A tyrosine on a helix of the target, endoribonuclease YbeY from Succinivibrionaceae, offers its ring to a cluster of nonpolar side chains from a 70-residue minibinder.

Target sequence: MQVTIDLQLAAADNSGLPSIEQMQHWAEEALRTAGWTKDSEITVRFVEAFEIQDLNREYRNIDKPTNILSFPFEYPEALFDPESAEEMEGLDTSLLGDLVICKEVLVREAAEQHKTLEEHCAHLIVHGCLHLLGYDHIEDDEAEEMEGLETQILTGMGYADPYLAEKE

Starting binder: QFFPRYDEIKAPKDLVSSRKKDMIRILKKNGFDVSDENSEAKIFKLKDGTFVVVLISNGRQYVSRPYKVQ

The predicted pose of the binder on its target:
């Protein structure tokens, strides 16, 4: 299974970011580990704090910047009409959605957590991919399942457990 | 005719444009009469806190399944 990343660099300073090939690898490992077998398309957009704050307010009613927002792509209802079932043959369902990442928050959090920018970006992209697949991080049992999967994916790629500090 | 009881949200132009293009690409591949030139997309928030994309193209309306932003 392969992931295609549409990389959008919309922050003022895009230096130090991982390569698109690294982001593809992180997304592929996240999807594969979650049991996803379809080739997929994901947009990854790096933005300024003001843009993600507006999105966070409009979509989540939280008027402040955040590190990442995940926007699943949902297909038009017309494609699921029973009368159209035969026309759904060959349907391109590879679109998963968009990950919007705040460059400033990414850099700040990496520094605060004593991580490289690569390590923290890997965590955010894996986290975002799981949200695109429908994992939730709101209820305690859902959070434990999702965090456990994030740890498995990241440590499987040789990164540190992103939740280690919380376990100590 | 989609008439949500809910507010059209102000999403970034690039996000709305991207969703419009993606919906058009998928609908075209599946034999629907849609085009970039005669189309408009908007995003609406539903009562349960989910969102839909509404595409109007060539005089027809297409509504996405609901989604959450996390």
């Amino acid at each position: 299974m392969q992931v295609t990343i549409d990389l959008q660099l919309a922050a003022a300073d895009n230096s130090g970011l991982p390569s698109i090939e690294q982001m593809q690898h992180w997304a592929e490992e996240a999807l594969r580990t979650a049991g996803w077998t379809k080739d997929s398309e994901i947009t990854v957009r790096f933005v300024e704090a003001f843009e993600i704050q507006d999105l966070n307010r409009e979509y989540r009613n939280i008027d402040k910047p955040t590190n990442i927002l995940s926007f699943p792509f949902e297909y038009p209802e017309a494609l699921f009409d029973p009368e159209s079932a035969e026309e759904m043959e060959g349907l391109d369902t590879s679109l998963l959605g968009d990950l919007v990442i705040c460059k400033e928050v990414l850099v700040r959090e990496a520094a605060e957590q004593h991580k490289t920018l690569e390590e923290h970006c890997a965590h955010l992209i894996v986290h975002g991919c799981l949200h695109l697949l429908g994992y939730d991080h709101i209820e305690d049992d859902e959070a434990e399942e999702m965090e456990g999967l994030e740890t498995q994916i990241l440590t499987g790629m040789g990164y540190a457990d992103p939740y280690l500090a919380e376990k100590e | 005719q989609f008439f949500p009881r809910y507010d059209e949200i102000k999403a970034p132009k690039d996000l709305v444009s991207s969703r419009k293009k993606d919906m058009i690409r998928i609908l075209k591949k599946n034999g629907f009469d849609v085009s970039d030139e005669n189309s408009e997309a908007k995003i609406f928030k539903l009562k349960d806190g989910t969102f839909v994309v509404v595409l109007i193209s060539n005089g027809r309306q297409y509504v996405s399944r609901p989604y959450k932003v996390q």

That ring, target Tyr59, meets binder Ile9, Leu15, Phe51 and Val69. The binder's first helix lies along target Phe71, Phe73 and Pro76, while its last strand and tail form backbone hydrogen bonds with target Ser70, Tyr75 and Glu77. All structures and mutation effects here are computed predictions, not measurements. Each candidate is made from the template, the best design so far, and compared with it. Residues belong to the binder unless marked as the target's.

## Candidate 1

With P66I and Q70M, the design is expected to be a much weaker binder. In the template's tail, Pro66 only grazes target Glu74, while Gln70 hydrogen-bonds to target His131 and Asp136. Methionine cannot replace those bonds, and removing proline may loosen the tail, but the candidate cannot be placed reliably enough to tell.

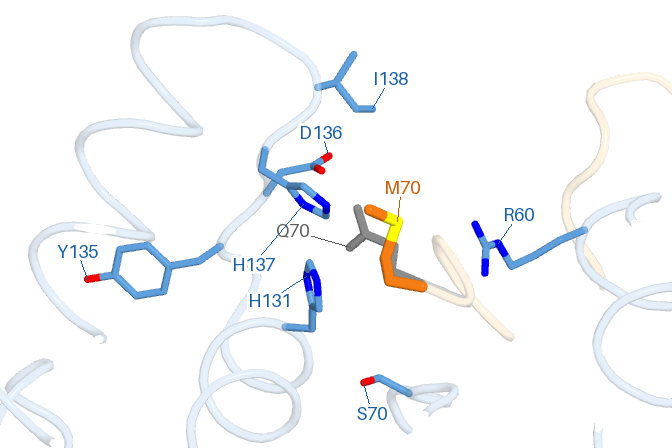
Q70M, with the old side chain gray, the new one orange, and target residues including Ser70, His131 and Asp136 blue. The close-ups each come from a single predicted structure, whose polar contacts are dashed; the text follows the consensus of the predictions, so the two can differ.

## Candidate 2

D14S, D22L and S64D give a far weaker predicted binder. Ser14 trades a salt bridge with target Arg45 for a hydrogen bond, which may loosen the start of the helix. Leu22 still rests against target Phe73 and Leu95, and position 64 remains peripheral.

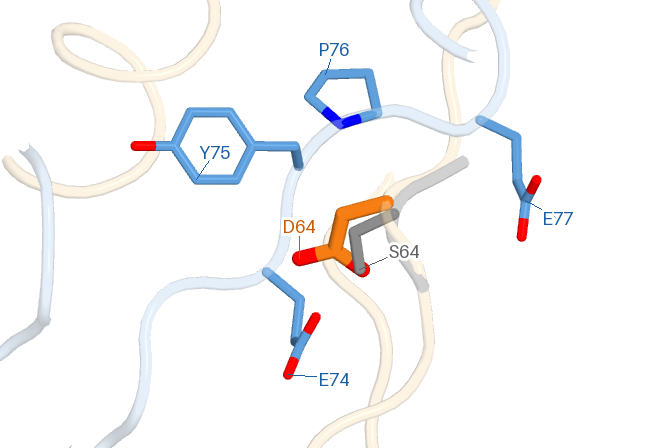
S64D beside target Glu74, Tyr75, Pro76 and Glu77.

## Candidate 3

Pairing D22V with R65T is expected to weaken binding sharply. Val22 retains the old packing. Thr65 keeps the backbone bond to target Tyr75 and gains a hydrogen bond to target Glu74, but gives up the salt bridge to target Glu77. A short side chain may cover this acidic stretch poorly.

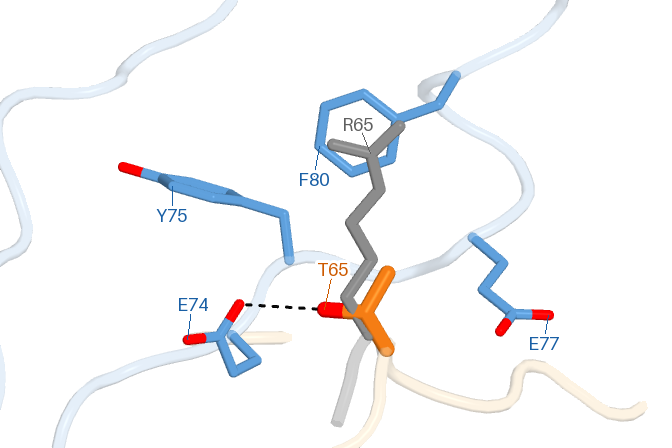
R65T with target Glu74, Tyr75, Glu77 and Phe80.

## Candidate 4

R19I, R25K and F51V make a much weaker binder in the prediction. The template's Arg19 hydrogen-bonds to the backbone of target Phe71 and Pro72 and pairs with target Asp98, which an isoleucine side chain cannot do. Arg25 pairs with target Glu41, and Phe51 touches target Tyr59. The candidate docks differently, with none of the new residues in steady contact.

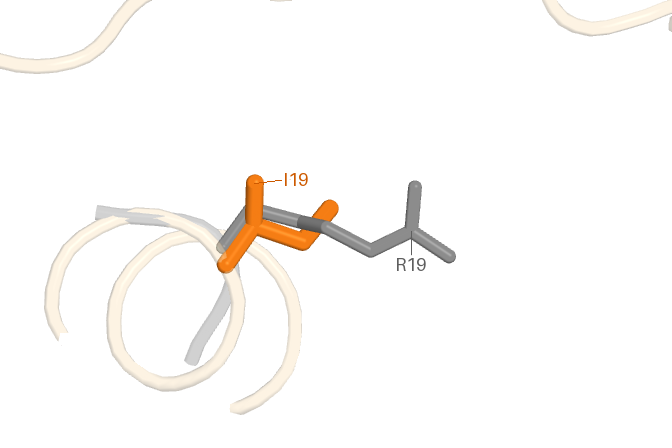
R19I, with the old binder superimposed on the new pose and no target residue near enough to draw.

## Candidate 5

The candidate carrying I9K and V63L is expected to be a far weaker binder. Lys9 loses isoleucine's contact with target Tyr59, and Leu63 moves its backbone bond from target Glu77 to Glu74. The binder shifts, separating Pro12 from target Leu55 and Asp14 from target Arg45. Either mutation could start this slippage.

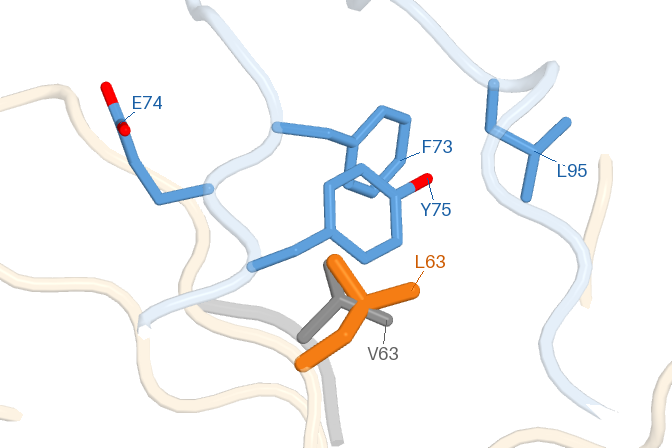
V63L near target Phe73, Glu74 and Tyr75, with the old binder superimposed on the new pose.

## Candidate 6

After R19E and R65A, predicted binding is much weaker, and no dependable pose emerges. The template's arginines pair with target Asp98 and Glu77, respectively. Both positive charges disappear, and Glu19 would probably repel the aspartate.

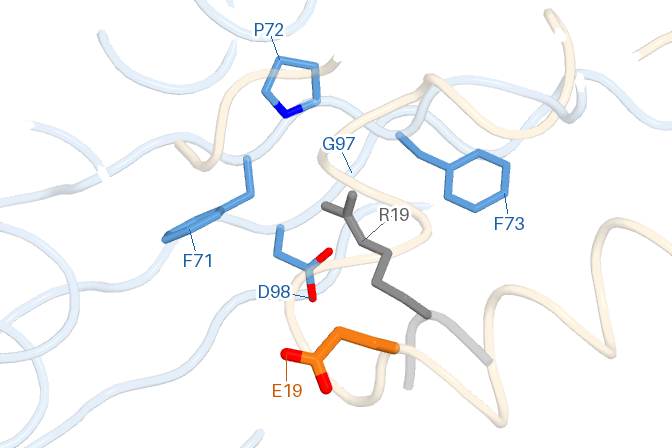
R19E overlaid on the template's pose, near target Phe71, Pro72, Phe73 and Asp98.

## Candidate 7

R65F with Q70S is expected to bind about as well as the template, which is retained. Phe65 loses the salt bridge but still lies against target Glu74, Glu77 and Phe80, suggesting that a broad ring can stand in for arginine. Ser70 gives up glutamine's side-chain hydrogen bonds but keeps the backbone bond to target Ser70. New contacts from Ile26 and Leu27 to target Leu79 may compensate.

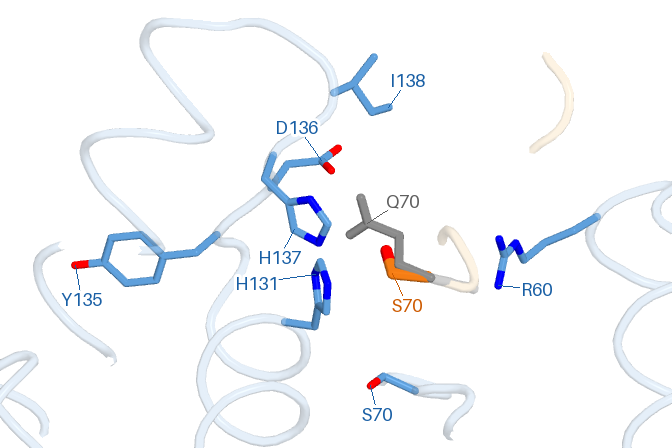
Q70S beside target Ser70, His131 and Asp136.

## Candidate 8

A11I and R25E yield a much weaker predicted binder, whose placement is uncertain. Ala11 only brushes target Tyr59 in the template, whereas Arg25 forms a salt bridge with target Glu41. Reversing that charge plausibly turns attraction into repulsion, though added bulk at 11 may also matter.

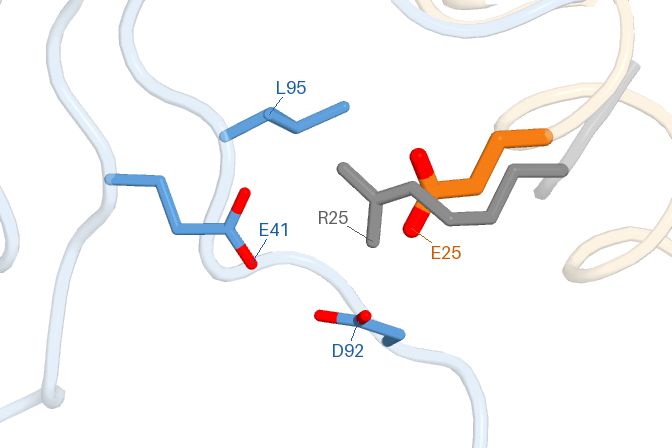
R25E overlaid on the template's pose, near target Glu41, Asp92 and Leu95.

## Candidate 9

Combining I9W and M23V is expected to weaken binding greatly, and leaves the pose unresolved. In the template, Ile9 touches target Tyr59, and Met23 spans target Phe73 and Pro76. Both replacements are hydrophobic, so shape may be the problem: tryptophan is much larger, and valine has less reach.

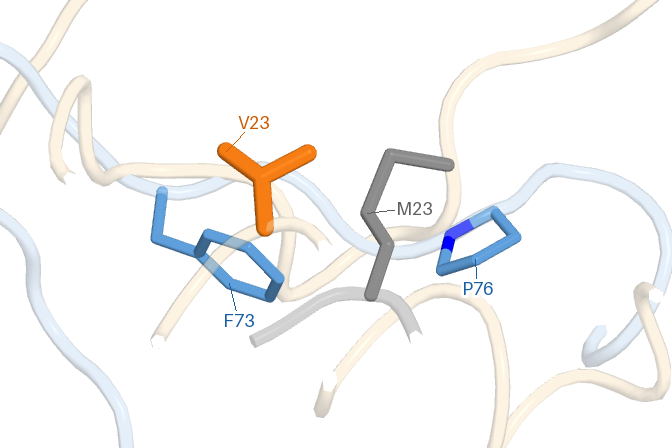
M23V overlaid on the template's pose, near target Phe73 and Pro76.

## Candidate 10

R5E, D22N and S64D leave predicted binding essentially unchanged, so the template stays. Positions 5 and 64 make little or no contact, and Asn22 preserves the packing on target Phe73 and Leu95. Arg19 loses its salt bridge and Met23 leaves target Phe73, without an evident net cost.

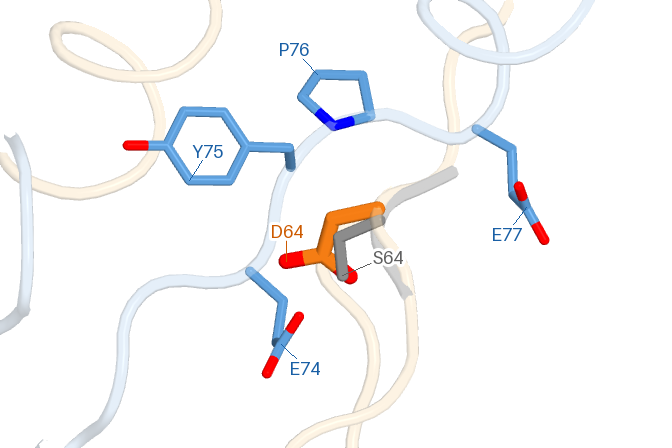
S64D alongside target Glu74 through Glu77.

## Candidate 11

With N38D, S64V and V69I, a far weaker binder is expected. Position 38 stays out of contact, and Val64 gains packing on target Glu74 and Tyr75. However, Ile69 loses target Leu69, Tyr67 loses target Pro72, and Arg65 loses its salt bridge. The tail may accommodate the extra bulk poorly.

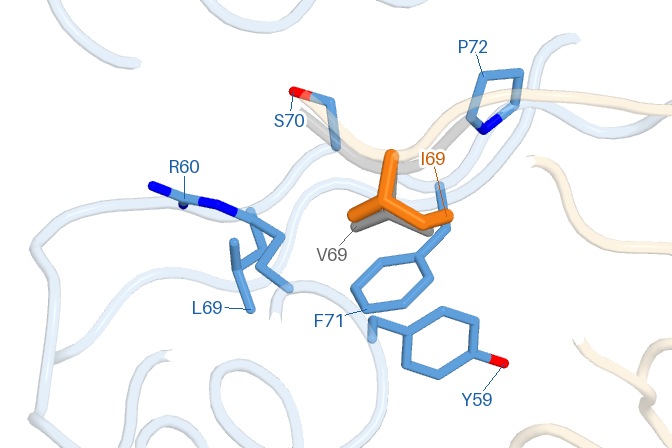
V69I among target Tyr59, Leu69 and Phe71.

## Candidate 12

I9R plus R25T is predicted to be a much weaker binder, with no trustworthy pose. Arginine puts a charge where Ile9 meets target Tyr59, and threonine cannot reproduce Arg25's salt bridge to target Glu41. Either change could be responsible.

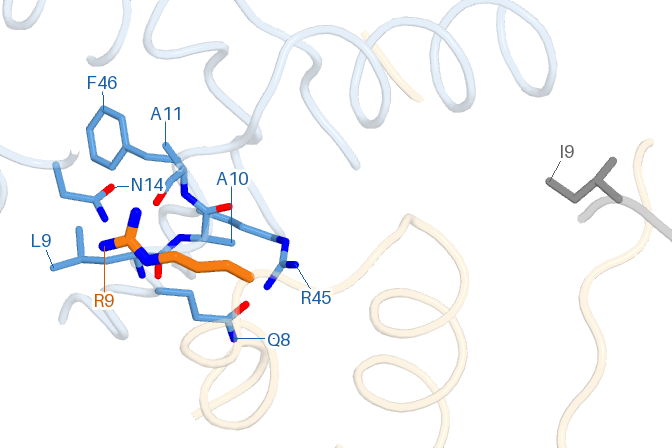
I9R overlaid on the template's pose, with target residues including Gln8, Arg45 and Phe46.

## Candidate 13

D14E and D22N produce what is expected to be a stronger binder, and it becomes the template. Glu14 lies against target Arg45 without the former salt bridge, close to the like charge of target Glu51, while Asn22 keeps the same partners. These contacts do not explain the gain. It may arise elsewhere, as Tyr67 now hydrogen-bonds to target Tyr59 and Leu27 reaches target Leu79.

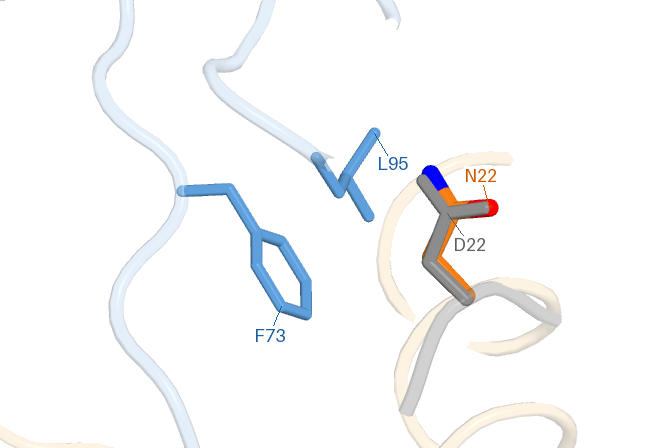
D22N against target Phe73 and Leu95.

## Candidate 14

Adding R5E, L15F and S64D strengthens predicted binding, and all are carried forward. Phe15 keeps leucine's contacts with target Tyr59 and Phe71 and extends to target Leu55. Nearby, Ile9 and Pro12 touch more of the target helix, and Glu14 forms a salt bridge with target Arg45. Since positions 5 and 64 still make little or no contact, fuller packing at 15 is the likeliest explanation, although it is not tested alone.

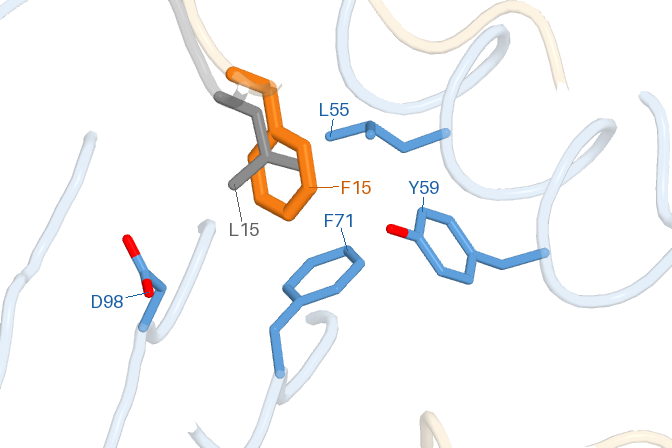
L15F among target Leu55, Tyr59, Phe71 and Asp98.

## Candidate 15

R19W and N30F are expected to make a much weaker binder. Phe30 reaches beyond target Leu79 to target Glu87, Met88 and Leu91. Trp19 lies against target Phe71, Pro72 and Phe73, but lacks arginine's hydrogen bonds to the target backbone and its salt bridge. Added packing apparently cannot replace this polar anchoring.

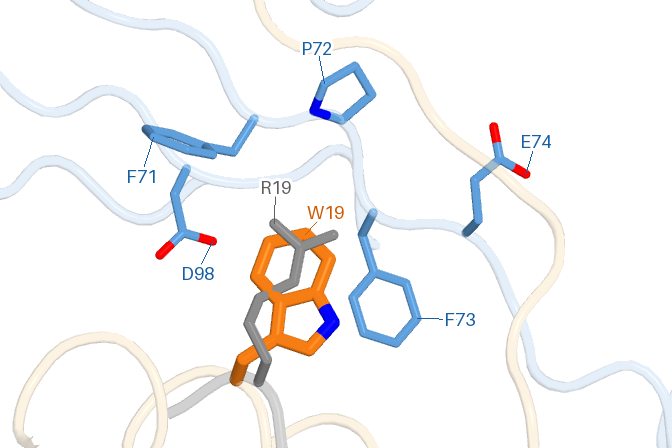
R19W with target Phe71, Pro72, Phe73 and Asp98.

## Candidate 16

I26F, R65L and V69I lead to far weaker predicted binding. Phe26 adds contacts with target Pro76 and Leu91, and Ile69 with target Arg60. Leu65, however, loses the backbone bond to target Tyr75, the salt bridge and the contact with target Phe80. Leu27 and Asn30 also lose their packing, suggesting a disturbed fit along this stretch.

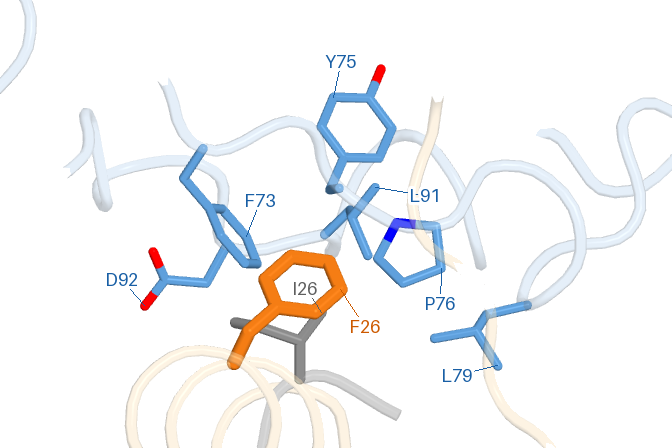
I26F near target Phe73, Tyr75, Pro76 and Leu91.

## Candidate 17

The design with A11I, F15D and L27Y is expected to be a much weaker binder and cannot be docked with confidence. Aspartate would place a charge in the nonpolar patch that Phe15 fills, probably at a high cost. Enlarging peripheral Ala11, or Leu27 against target Pro76, may contribute.

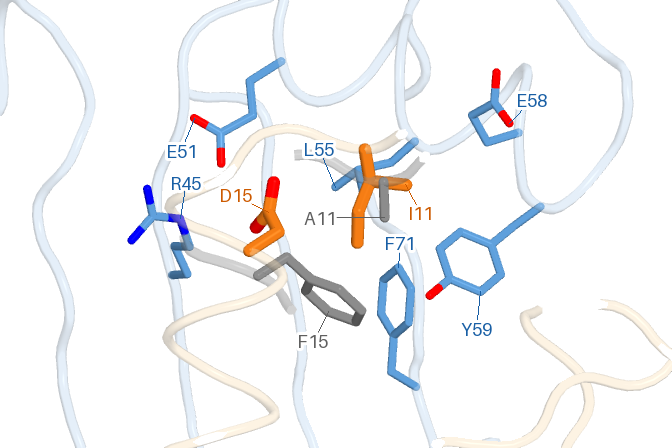
F15D and A11I with target residues including Leu55, Glu58, Tyr59 and Phe71.

## Candidate 18

S18T and K45P give a stronger predicted binder, and both are kept. Where Ser18 only skims the surface, Thr18 hydrogen-bonds to target Gln8, and Phe15 now reaches target Val100. Position 45 has no steady contact before or after, so the new bond is the more direct explanation, though proline could act through the fold.

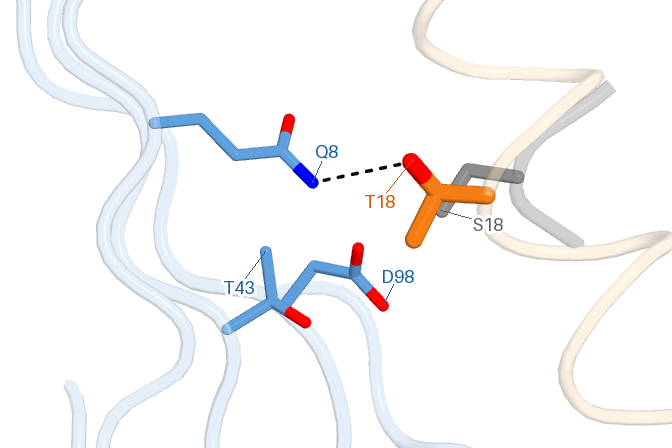
S18T beside target Gln8, Thr43 and Asp98.

Candidate 18 is the best design overall. It carries R5E, D14E, L15F, S18T, D22N, K45P and S64D, has a confidently modelled interface, and is expected to be a far stronger binder than the start.

Final sequence: QFFPEYDEIKAPKEFVSTRKKNMIRILKKNGFDVSDENSEAKIFPLKDGTFVVVLISNGRQYVDRPYKVQ

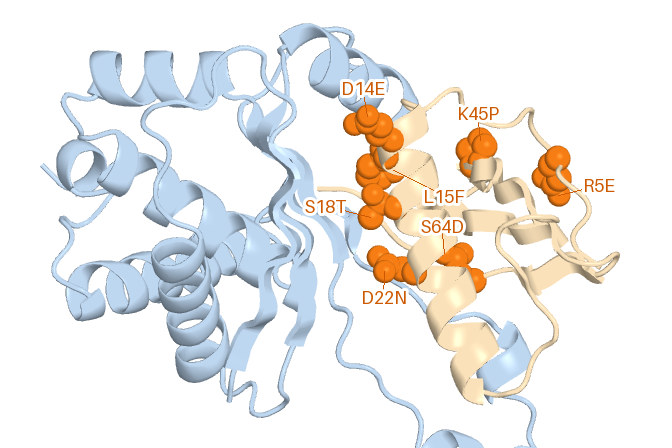
The final complex, with the target pale blue, the binder pale orange and side chains that differ from the start as orange spheres.

The predictions favor nonpolar cover for target Leu55, Tyr59 and Phe71, supplied by Ile9, Pro12, Phe15, Phe51 and Val69. Along the helix, they favor Arg19 bonding to the target backbone and target Asp98, Thr18 facing target Gln8, and complementary charges: Glu14, Arg25 and Lys29 opposite target Arg45, Glu41 and Asp92. Polar Asn22 and hydrophobic Met23, Ile26 and Leu27 follow the target's Phe73 to Pro76 loop. Positions 63, 65 and 70 supply backbone hydrogen bonds, with arginine or phenylalanine accommodated at 65.

Because the mutations come in groups, individual preferences remain inferences. The changes to avoid appear to be charge at 9 or 15, loss of arginine at 19 or 25, aliphatic residues at 22, smaller side chains at 65, and extra bulk that gains packing at the expense of hydrogen bonds or salt bridges.